Side-chain substitutions in a minibinder against bovine interleukin-2

The starting design was a helical minibinder of 93 residues, modelled with its second and third helices against bovine interleukin-2. All structures and binding outcomes described here were computed, and none was measured.

Target sequence: APTSSSTGNTMKEVKSLLLDLQLLLEKVKNPENLKLSRMHTFDFYVPKVNATELKHLKCLLEELKLLEEVLNLAPSKNLNPREIKDSMDNIKRIVLELQGSETRFTCEYDDATVNAVEFLNKWITFCQSIYSTMT

Starting design: DPAEEEARLIQAAVPALAEVAAKSDDEDDQFLARLFKFIEEFGFDAKRSRNIILNMHREKSEADVEELIRKVGEKNPEAGRYLQKLWEEVKKE

Co-folded model of the target and the binder:
């Protein structure tokens, strides 16, 4: 089994992911960045998650691509496309590092959908829960 | 199967909505046209598409909704009737 060094690295990456998601949430919540009605037009699925396991982070990436595209479809003078791309790329990098070589997990999603703010908050909460189990 | 029938109706309505919205001068309609085109390319999902349509109806004026439905109905009468049904659901709220 991995040593404390491996666990410490994973905790560091989860915390980094949490901070990146929080930053993205602030961009999405800022009414000057996006017209509020446009944020409520597009809904996201969230996974069925009964356990706080790293494998579920794959499900974030599938829906995050949708969020990236929605943000690109509604450009704003205050929302830098380069910053969005960099944030998305960094989140993807961290998730892939946390997943390791596991590629066969299949995401199962709740029937209900949520808006972009709720989507990000649910994943932030998930990451907080994972971090808590490591401490 | 009512769920399969609704999914078929939504799948017909999405491209008709995209086409009509793309011809509009309205900035919100242009956004909706791009959004529906993206949904088609990403992969059809009936529930997501239905929710987008319902939200569109809630955010547009009654006159704008009725004009949009009329124009969609000119291209695809079945899609137009379905959108009218959803609009009636929104108005009851």
């Amino acid at each position: 089994a991995p040593t404390s060094s491996s666990t410490g690295n994973t905790m560091k990456e989860v915390k980094s992911l949490l901070l990146d998601l929080q930053l993205l949430l602030e961009k999405v919540k800022n009414p000057e960045n996006l017209k509020l009605s446009r944020m409520h037009t597009f809904d996201f699925y969230v996974p069925k998650v009964n356990a706080t396991e790293l494998k579920h982070l794959k499900c974030l990436l599938e829906e995050l691509k949708l969020l990236e595209e929605v943000l690109n479809l509604a450009p704003s003078k205050n929302l830098n496309p380069r910053e969005i791309k960099d944030s998305m790329d960094n989140i993807k990098r961290i998730v892939l590092e946390l997943q390791g070589s596991e590629t066969r997990f299949t995401c199962e999603y709740d029937d209900a959908t949520v808006n972009a703010v709720e989507f990000l908050n649910k994943w932030i909460t998930f990451c907080q829960s994972i971090y808590s189990t490591m401490t | 199967d009512p769920a399969e029938e609704e999914a078929r109706l939504i799948q017909a309505a999405v491209p008709a909505l995209a086409e009509v919205a793309a011809k509009s001068d309205d900035e919100d309609d242009q956004f909706l046209a791009r959004l529906f085109k993206f949904i088609e390319e990403f992969g059809f999902d009936a529930k997501r598409s239905r929710n987008i349509i319902l939200n569109m109806h809630r955010e547009k004026s009654e006159a704008d909704v009725e004009e949009l439905i009329r124009k969609v109905g000119e291209k695809n009468p079945e899609a137009g009737r379905y959108l009218q049904k959803l609009w009636e659901e929104v108005k009851k709220e």

On binder helix 2, Phe31, Leu35, Phe38 and Phe42 covered a hydrophobic patch formed by target Phe42, Leu66 and Leu73, while the binder's Glu27 and Asp28 paired with target Arg38. Helix 3 and the preceding loop lay along target Thr41 to Tyr45 and reached target Asp111 and Thr113. Each step below was made from the best design so far, called the reference, and compared with it. Residues belong to the binder unless assigned to the target.

1. F38H and D45I replaced Phe38, which rested against target Leu66, Glu69 and Leu73, and the loop residue Asp45, which hydrogen-bonded to target Tyr45. Predicted binding was greatly reduced, and the binder could not be placed reliably. A more polar ring on the hydrophobic patch, the loss of a hydrogen-bond partner, or both may have been responsible.

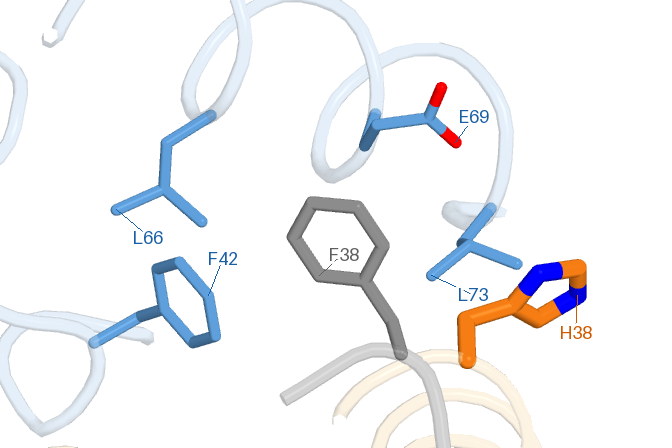
F38H beside target Phe42, Leu66, Glu69 and Leu73, with the old side chain gray, the new one orange and target residues blue. Here and below, any dashes link polar atoms that lie close in one sampled model; the discussion ignores those that don't recur across predictions.

2. F38R alone removed the same ring from target Leu66, Glu69 and Leu73. Computed binding went down. Arginine formed a salt bridge with target Glu69 and still met target Leu73, but left target Leu66, suggesting that the charge pair did not repay the lost hydrophobic packing.

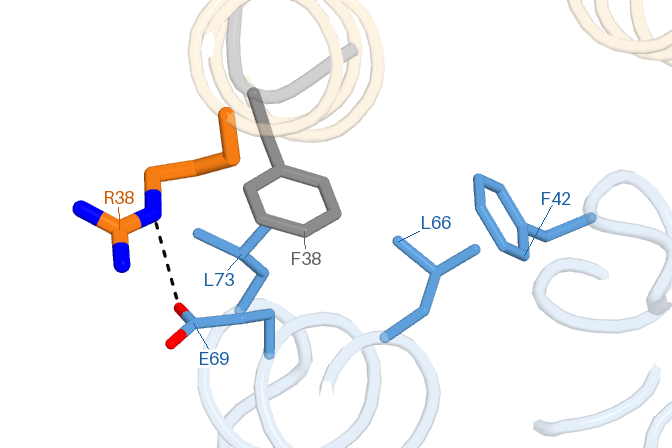
F38R with target Phe42, Leu66, Glu69 and Leu73.

3. R48V and E59T altered helix 3. Arg48 lay against target Phe42 and Tyr45, hydrogen-bonded to the backbone of target Asp43 and formed a salt bridge with target Glu63; Glu59 touched target Ser37 and hydrogen-bonded to target Thr41. The modelled interface deteriorated severely, leaving no dependable arrangement. Valine lacks arginine's reach and charge, a plausible cause, although the two substitutions were not separated.

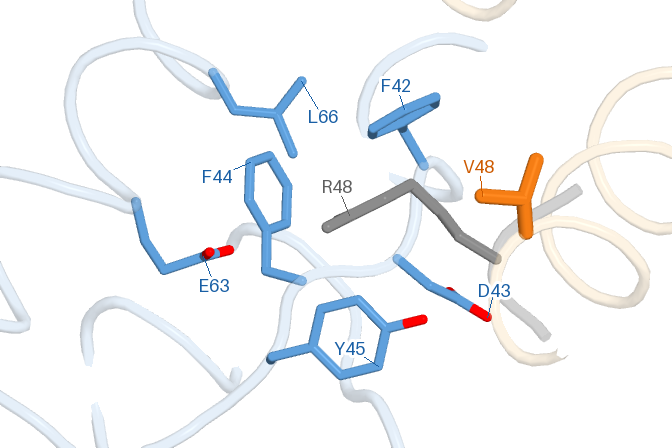
R48V among target Phe42, Tyr45 and Glu63.

4. E27Q neutralized a helix 2 residue that had formed a salt bridge with target Arg38. Predicted binding was probably reduced. Gln27 held that arginine through a backbone hydrogen bond instead, which may have been a poorer link than the charge pair.

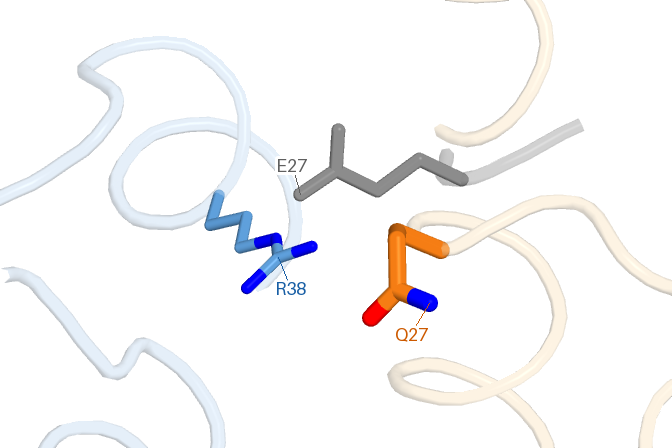
E27Q next to target Arg38.

5. R34K, K47H and N51D changed residues that hydrogen-bonded, respectively, to the backbone of target Leu73, the backbone of target Asp111, and target Thr113. Predicted binding was essentially unchanged, and the reference stood. Lys34 kept the packing but lost its bond. His47 and Asp51 kept theirs, with His47 also touching target Tyr45 and Asp51 sitting near the like charge of target Asp43. Small gains and losses may have cancelled.

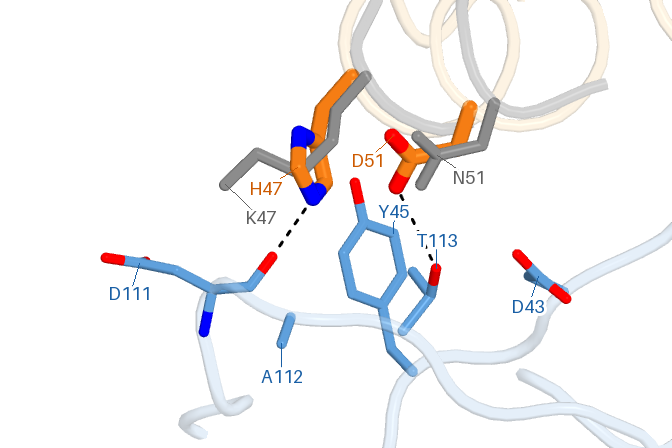
K47H and N51D with target Asp43, Tyr45, Asp111 and Thr113.

6. R34F, R48L and I52T replaced Arg34 beside target Leu73, Arg48 with its links to target Phe42, Asp43, Tyr45 and Glu63, and Ile52 against target Thr41 and Phe42. The combination was predicted to destabilize the complex strongly. No trustworthy pose emerged. As in step 3, losing Arg48 was a reasonable suspect, but the other substitutions could have contributed.

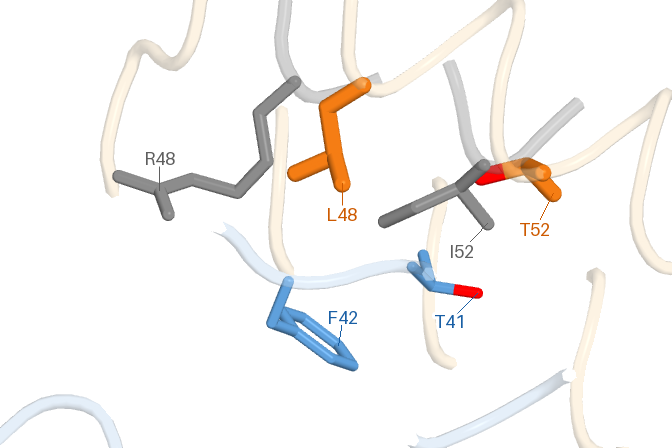
R48L and I52T near target Thr41 and Phe42, with the old binder laid onto the new pose.

7. N55G removed a helix 3 side chain that leaned on target Thr41. Computed binding held about level, and the substitution was not kept. Gly55 scarcely reached that threonine, so the original contact seemed to contribute little.

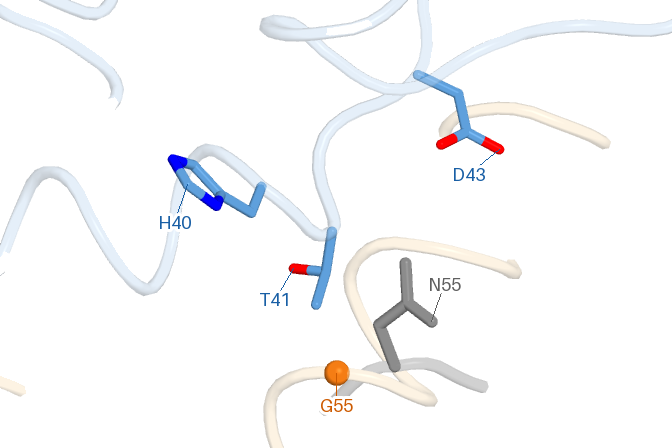
N55G beside target His40, Thr41 and Asp43.

8. D28M, I39Y and E59N came together. Asp28 had formed salt bridges with target Lys35 and Arg38, Ile39 had grazed target Phe42, and Glu59 had met target Ser37 and Thr41. Computed binding fell steeply, and the binder's position became uncertain. Lost charge pairing or crowding by the tyrosine could account for this, but neither was isolated.

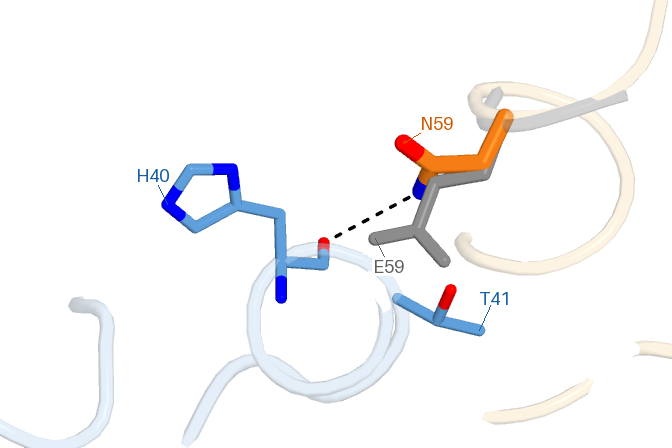
E59N near target His40 and Thr41, with the old binder superimposed on the new pose.

9. I52S put a small polar residue on helix 3 where isoleucine had contacted target Thr41 and Phe42. It was expected neither to help nor to hurt, and the starting design remained the reference. Ser52 hydrogen-bonded to the backbone of target Thr41, and loop residue Phe44 came against target Phe42. Bulk at position 52 therefore appeared dispensable.

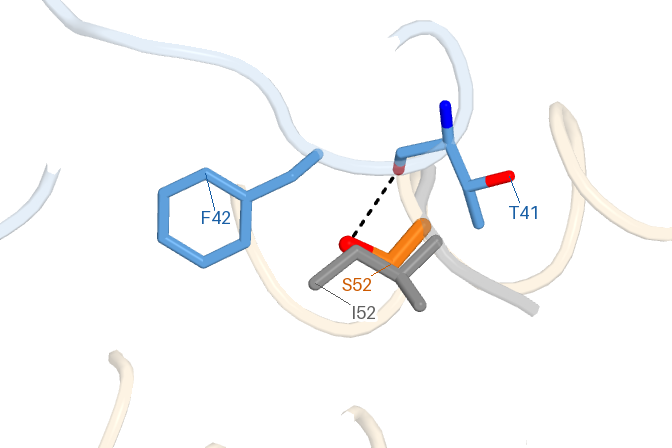
I52S with target Thr41 and Phe42.

10. F31D and R48N replaced the helix 2 ring lying on target Arg38, Leu73 and Ala74, and the arginine spanning target Phe42, Tyr45 and Glu63. Predicted binding was sharply reduced, with no credible docking to inspect. Aspartate is costly to bury and asparagine cannot form a salt bridge, so either could have done the damage.

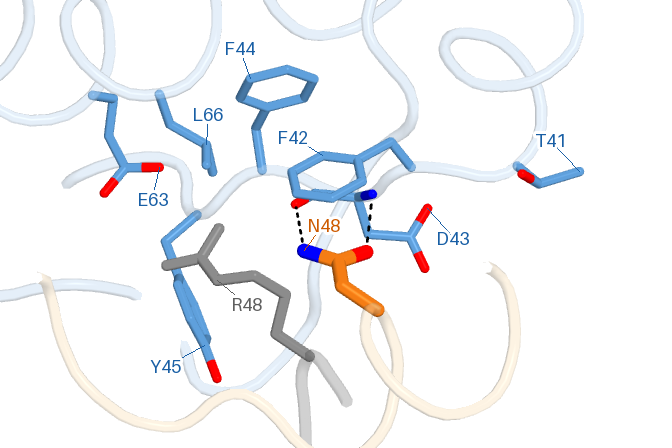
R48N among target Phe42, Asp43, Tyr45 and Glu63.

11. F38T shortened the side chain covering target Leu66, Glu69 and Leu73, while R48F put a ring in place of the arginine paired with target Glu63. Together they were expected to hurt badly. The model gave no settled placement. Phenylalanine could offer bulk at position 48 but no charge, and Thr38 probably covered less of the hydrophobic patch.

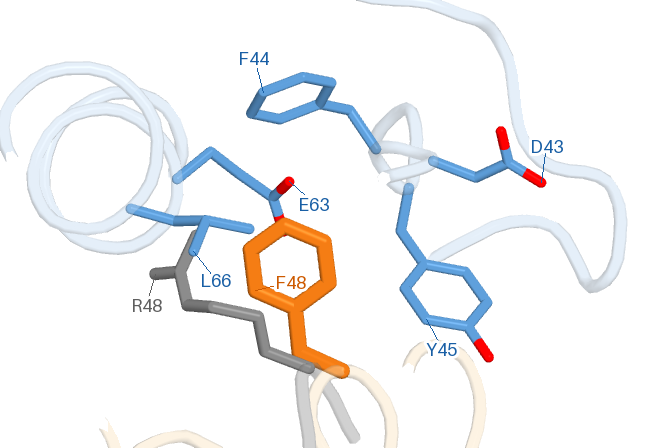
R48F near target Asp43, Tyr45 and Glu63, with the old binder overlaid on the new pose.

12. F31Y, F42R and E59V changed Phe31 on target Arg38, Leu73 and Ala74, the binder's Phe42 on target Leu66, and Glu59 by target Ser37 and Thr41. Predicted binding was greatly improved, and this design became the reference. Tyr31 added hydrogen bonds to target Thr41 and the backbone of target Arg38. Arg42 formed a salt bridge with target Glu69, Val59 nestled against target Ser37, Arg38 and Thr41, and Phe44 now met target Phe42 and Leu66. Unlike step 2, this paired target Glu69 without sacrificing Phe38, which may explain part of the gain.

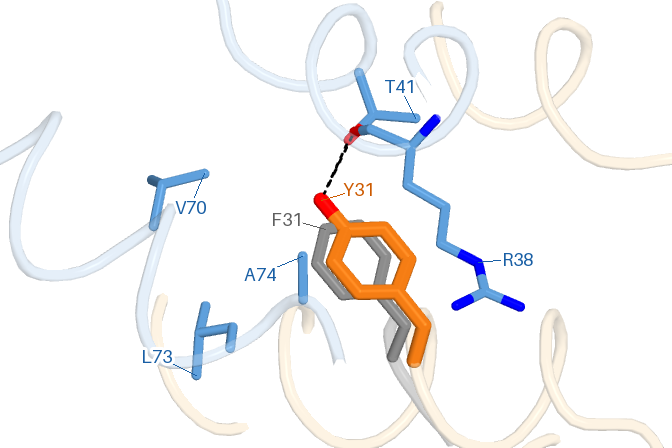
F31Y surrounded by target Arg38, Thr41, Leu73 and Ala74.

13. D1S, Y31F and F38L changed Asp1, which had no lasting target contact, Tyr31, bonded to target Arg38 and Thr41, and Phe38, now on target Phe42, Glu69 and Leu73. Predicted binding was about unchanged, so none was retained. Phe31 lost the hydrogen bonds and Leu38 touched only target Glu69, but Leu35 gained contact with target Phe42 and Leu73, perhaps compensating for the smaller neighbor.

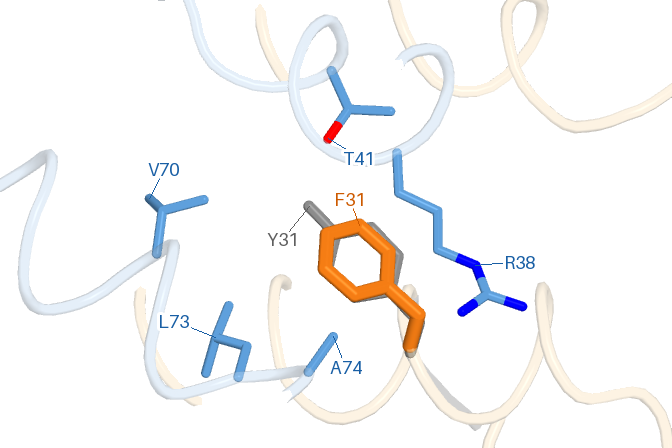
Y31F with target Arg38, Thr41, Leu73 and Ala74.

14. Y31F and I52A removed the hydroxyl from the tyrosine bonded to target Arg38 and Thr41 and trimmed the isoleucine resting on target Phe42. Computed binding went up, and both entered the reference. Phe31 preserved the ring's packing, Ala52 only brushed target Thr41, Leu35 reached target Phe42 and Leu73, and Asp45 settled against target Tyr45. Less bulk may have let the helices seat better, though neither substitution was tested alone.

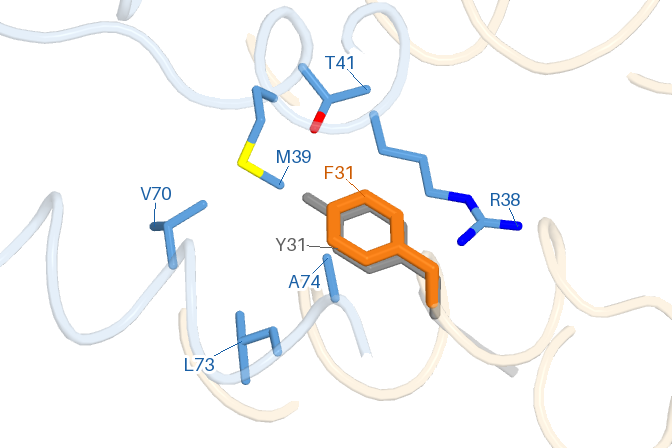
Y31F amid target Arg38, Met39, Thr41, Leu73 and Ala74.

15. I10T and K92A, on helices 1 and 5 and without steady target contacts, accompanied F31Y at the ring touching target Arg38, Thr41, Leu73 and Ala74. Computed binding hardly moved, and the reference stayed. Tyr31 regained its hydrogen bonds, while the salt bridges from Glu27 to target Arg38 and from Asp28 to target Lys35 disappeared. The hydroxyl seemed to offer no net advantage.

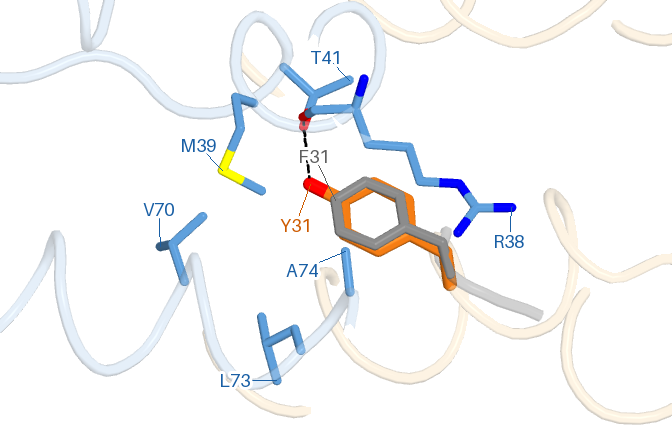
F31Y amid target Arg38, Met39, Thr41, Leu73 and Ala74.

16. R34W and I39M, both on helix 2, replaced the arginine bonded to the backbone of target Leu73 and the isoleucine now lying on target Phe42. The modelled interface deteriorated greatly. Trp34 spread over target Leu73, Ala74 and Pro75 without that bond, Met39 hardly reached target Phe42, and Phe31 lost touch with target Thr41 and Ala74. The large indole may have disturbed nearby packing, although methionine could share the blame.

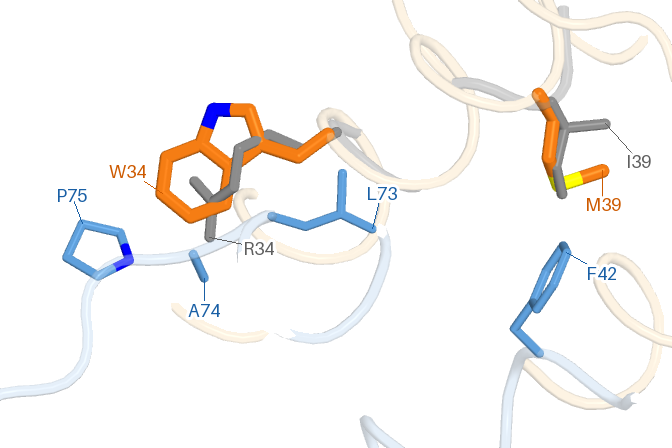
R34W and I39M with target Phe42, Leu73, Ala74 and Pro75.

17. R42K exchanged the arginine paired with target Glu69 for another cation. Predicted binding was effectively unchanged, and arginine was kept. Lysine made the same salt bridge, suggesting that charge mattered more here than the shape of the charged group.

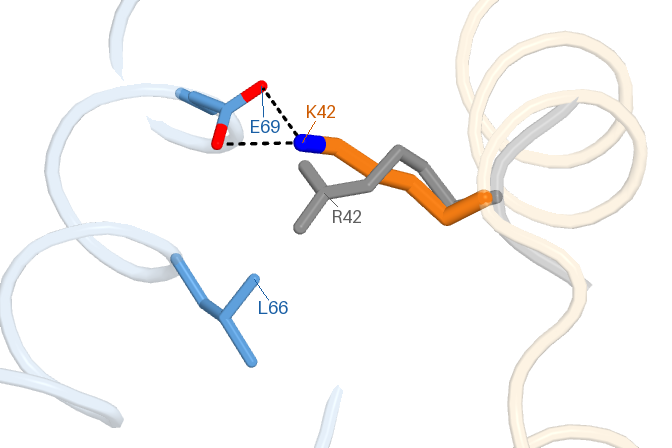
R42K beside target Leu66 and Glu69.

18. F31W enlarged the ring set among target Arg38, Thr41, Leu73 and Ala74. The modelled interface was about as good as before, and Phe31 stayed. Tryptophan hydrogen-bonded to target Thr41 and the backbone of target Arg38 and reached target Val70, but Arg34 and Leu35 lost packing against target Leu73. These effects may have offset each other.

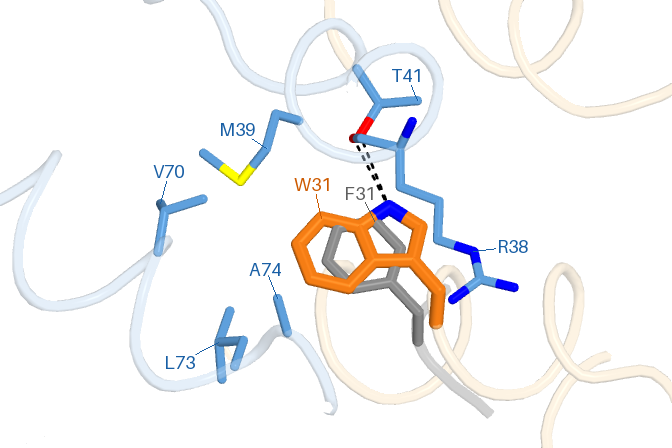
F31W with target Arg38, Thr41, Val70, Leu73 and Ala74.

19. F44I replaced the loop phenylalanine that contacted target Phe42 and Leu66. It was predicted to stabilize the complex slightly and was carried forward. Ile44 kept both partners and Phe38 gained target Val70, while Arg48 lost its contacts with target Phe42 and the backbone of target Asp43. The contacts did not clearly explain the small gain.

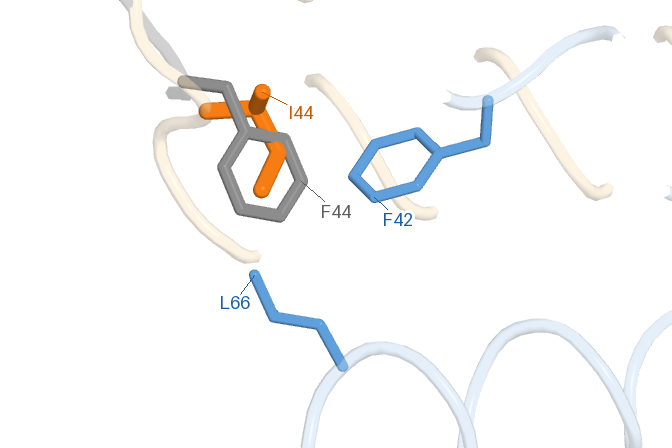
F44I against target Phe42 and Leu66.

The design from step 19 ranked best overall. It differed from the start by F42R, F44I, I52A and E59V, with a confidently modelled interface and greatly improved predicted binding.

Final design: DPAEEEARLIQAAVPALAEVAAKSDDEDDQFLARLFKFIEERGIDAKRSRNAILNMHRVKSEADVEELIRKVGEKNPEAGRYLQKLWEEVKKE

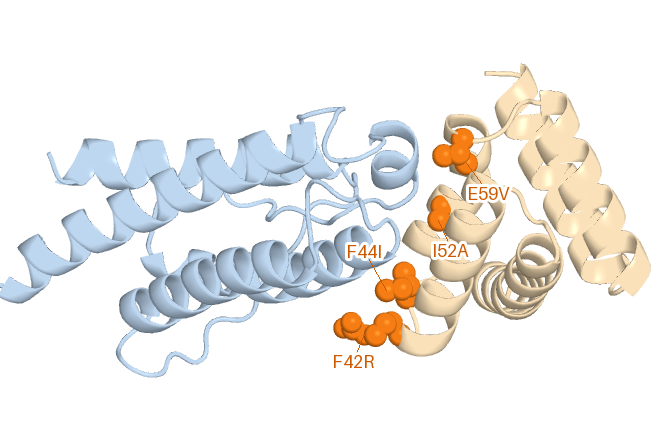
The final complex, with the target pale blue, the binder pale orange and side chains that differ from the start as orange spheres.

Taken together, the predictions favored a hydrophobic center over target Phe42, Leu66 and Leu73, supplied by binder positions 31, 35, 38, 39 and 44. Position 31 suited an aromatic ring, with phenylalanine, tyrosine and tryptophan faring similarly. Position 38 suited phenylalanine and tolerated leucine in one combination, while isoleucine had a slight edge at 44.

Around that center, the favored designs matched the target's charges: acids at 27 and 28 facing target Arg38 and Lys35, arginine or lysine at 42 facing target Glu69, and arginine at 48 lying on target Tyr45 and reaching target Glu63. They also carried a small residue at 52 and valine at 59, although these, like the cation at 42, improved predicted binding only in combination with other substitutions.

The predictions argued against arginine at 38 and probably against neutralizing Glu27. Every variant lacking Arg48 fared far worse in the models, though each carried other substitutions. With the same caveat, they disfavored aspartate at 31, histidine or threonine at 38, loss of the acids at 28 and 45, bulky aromatics at 34, and tyrosine or methionine at 39.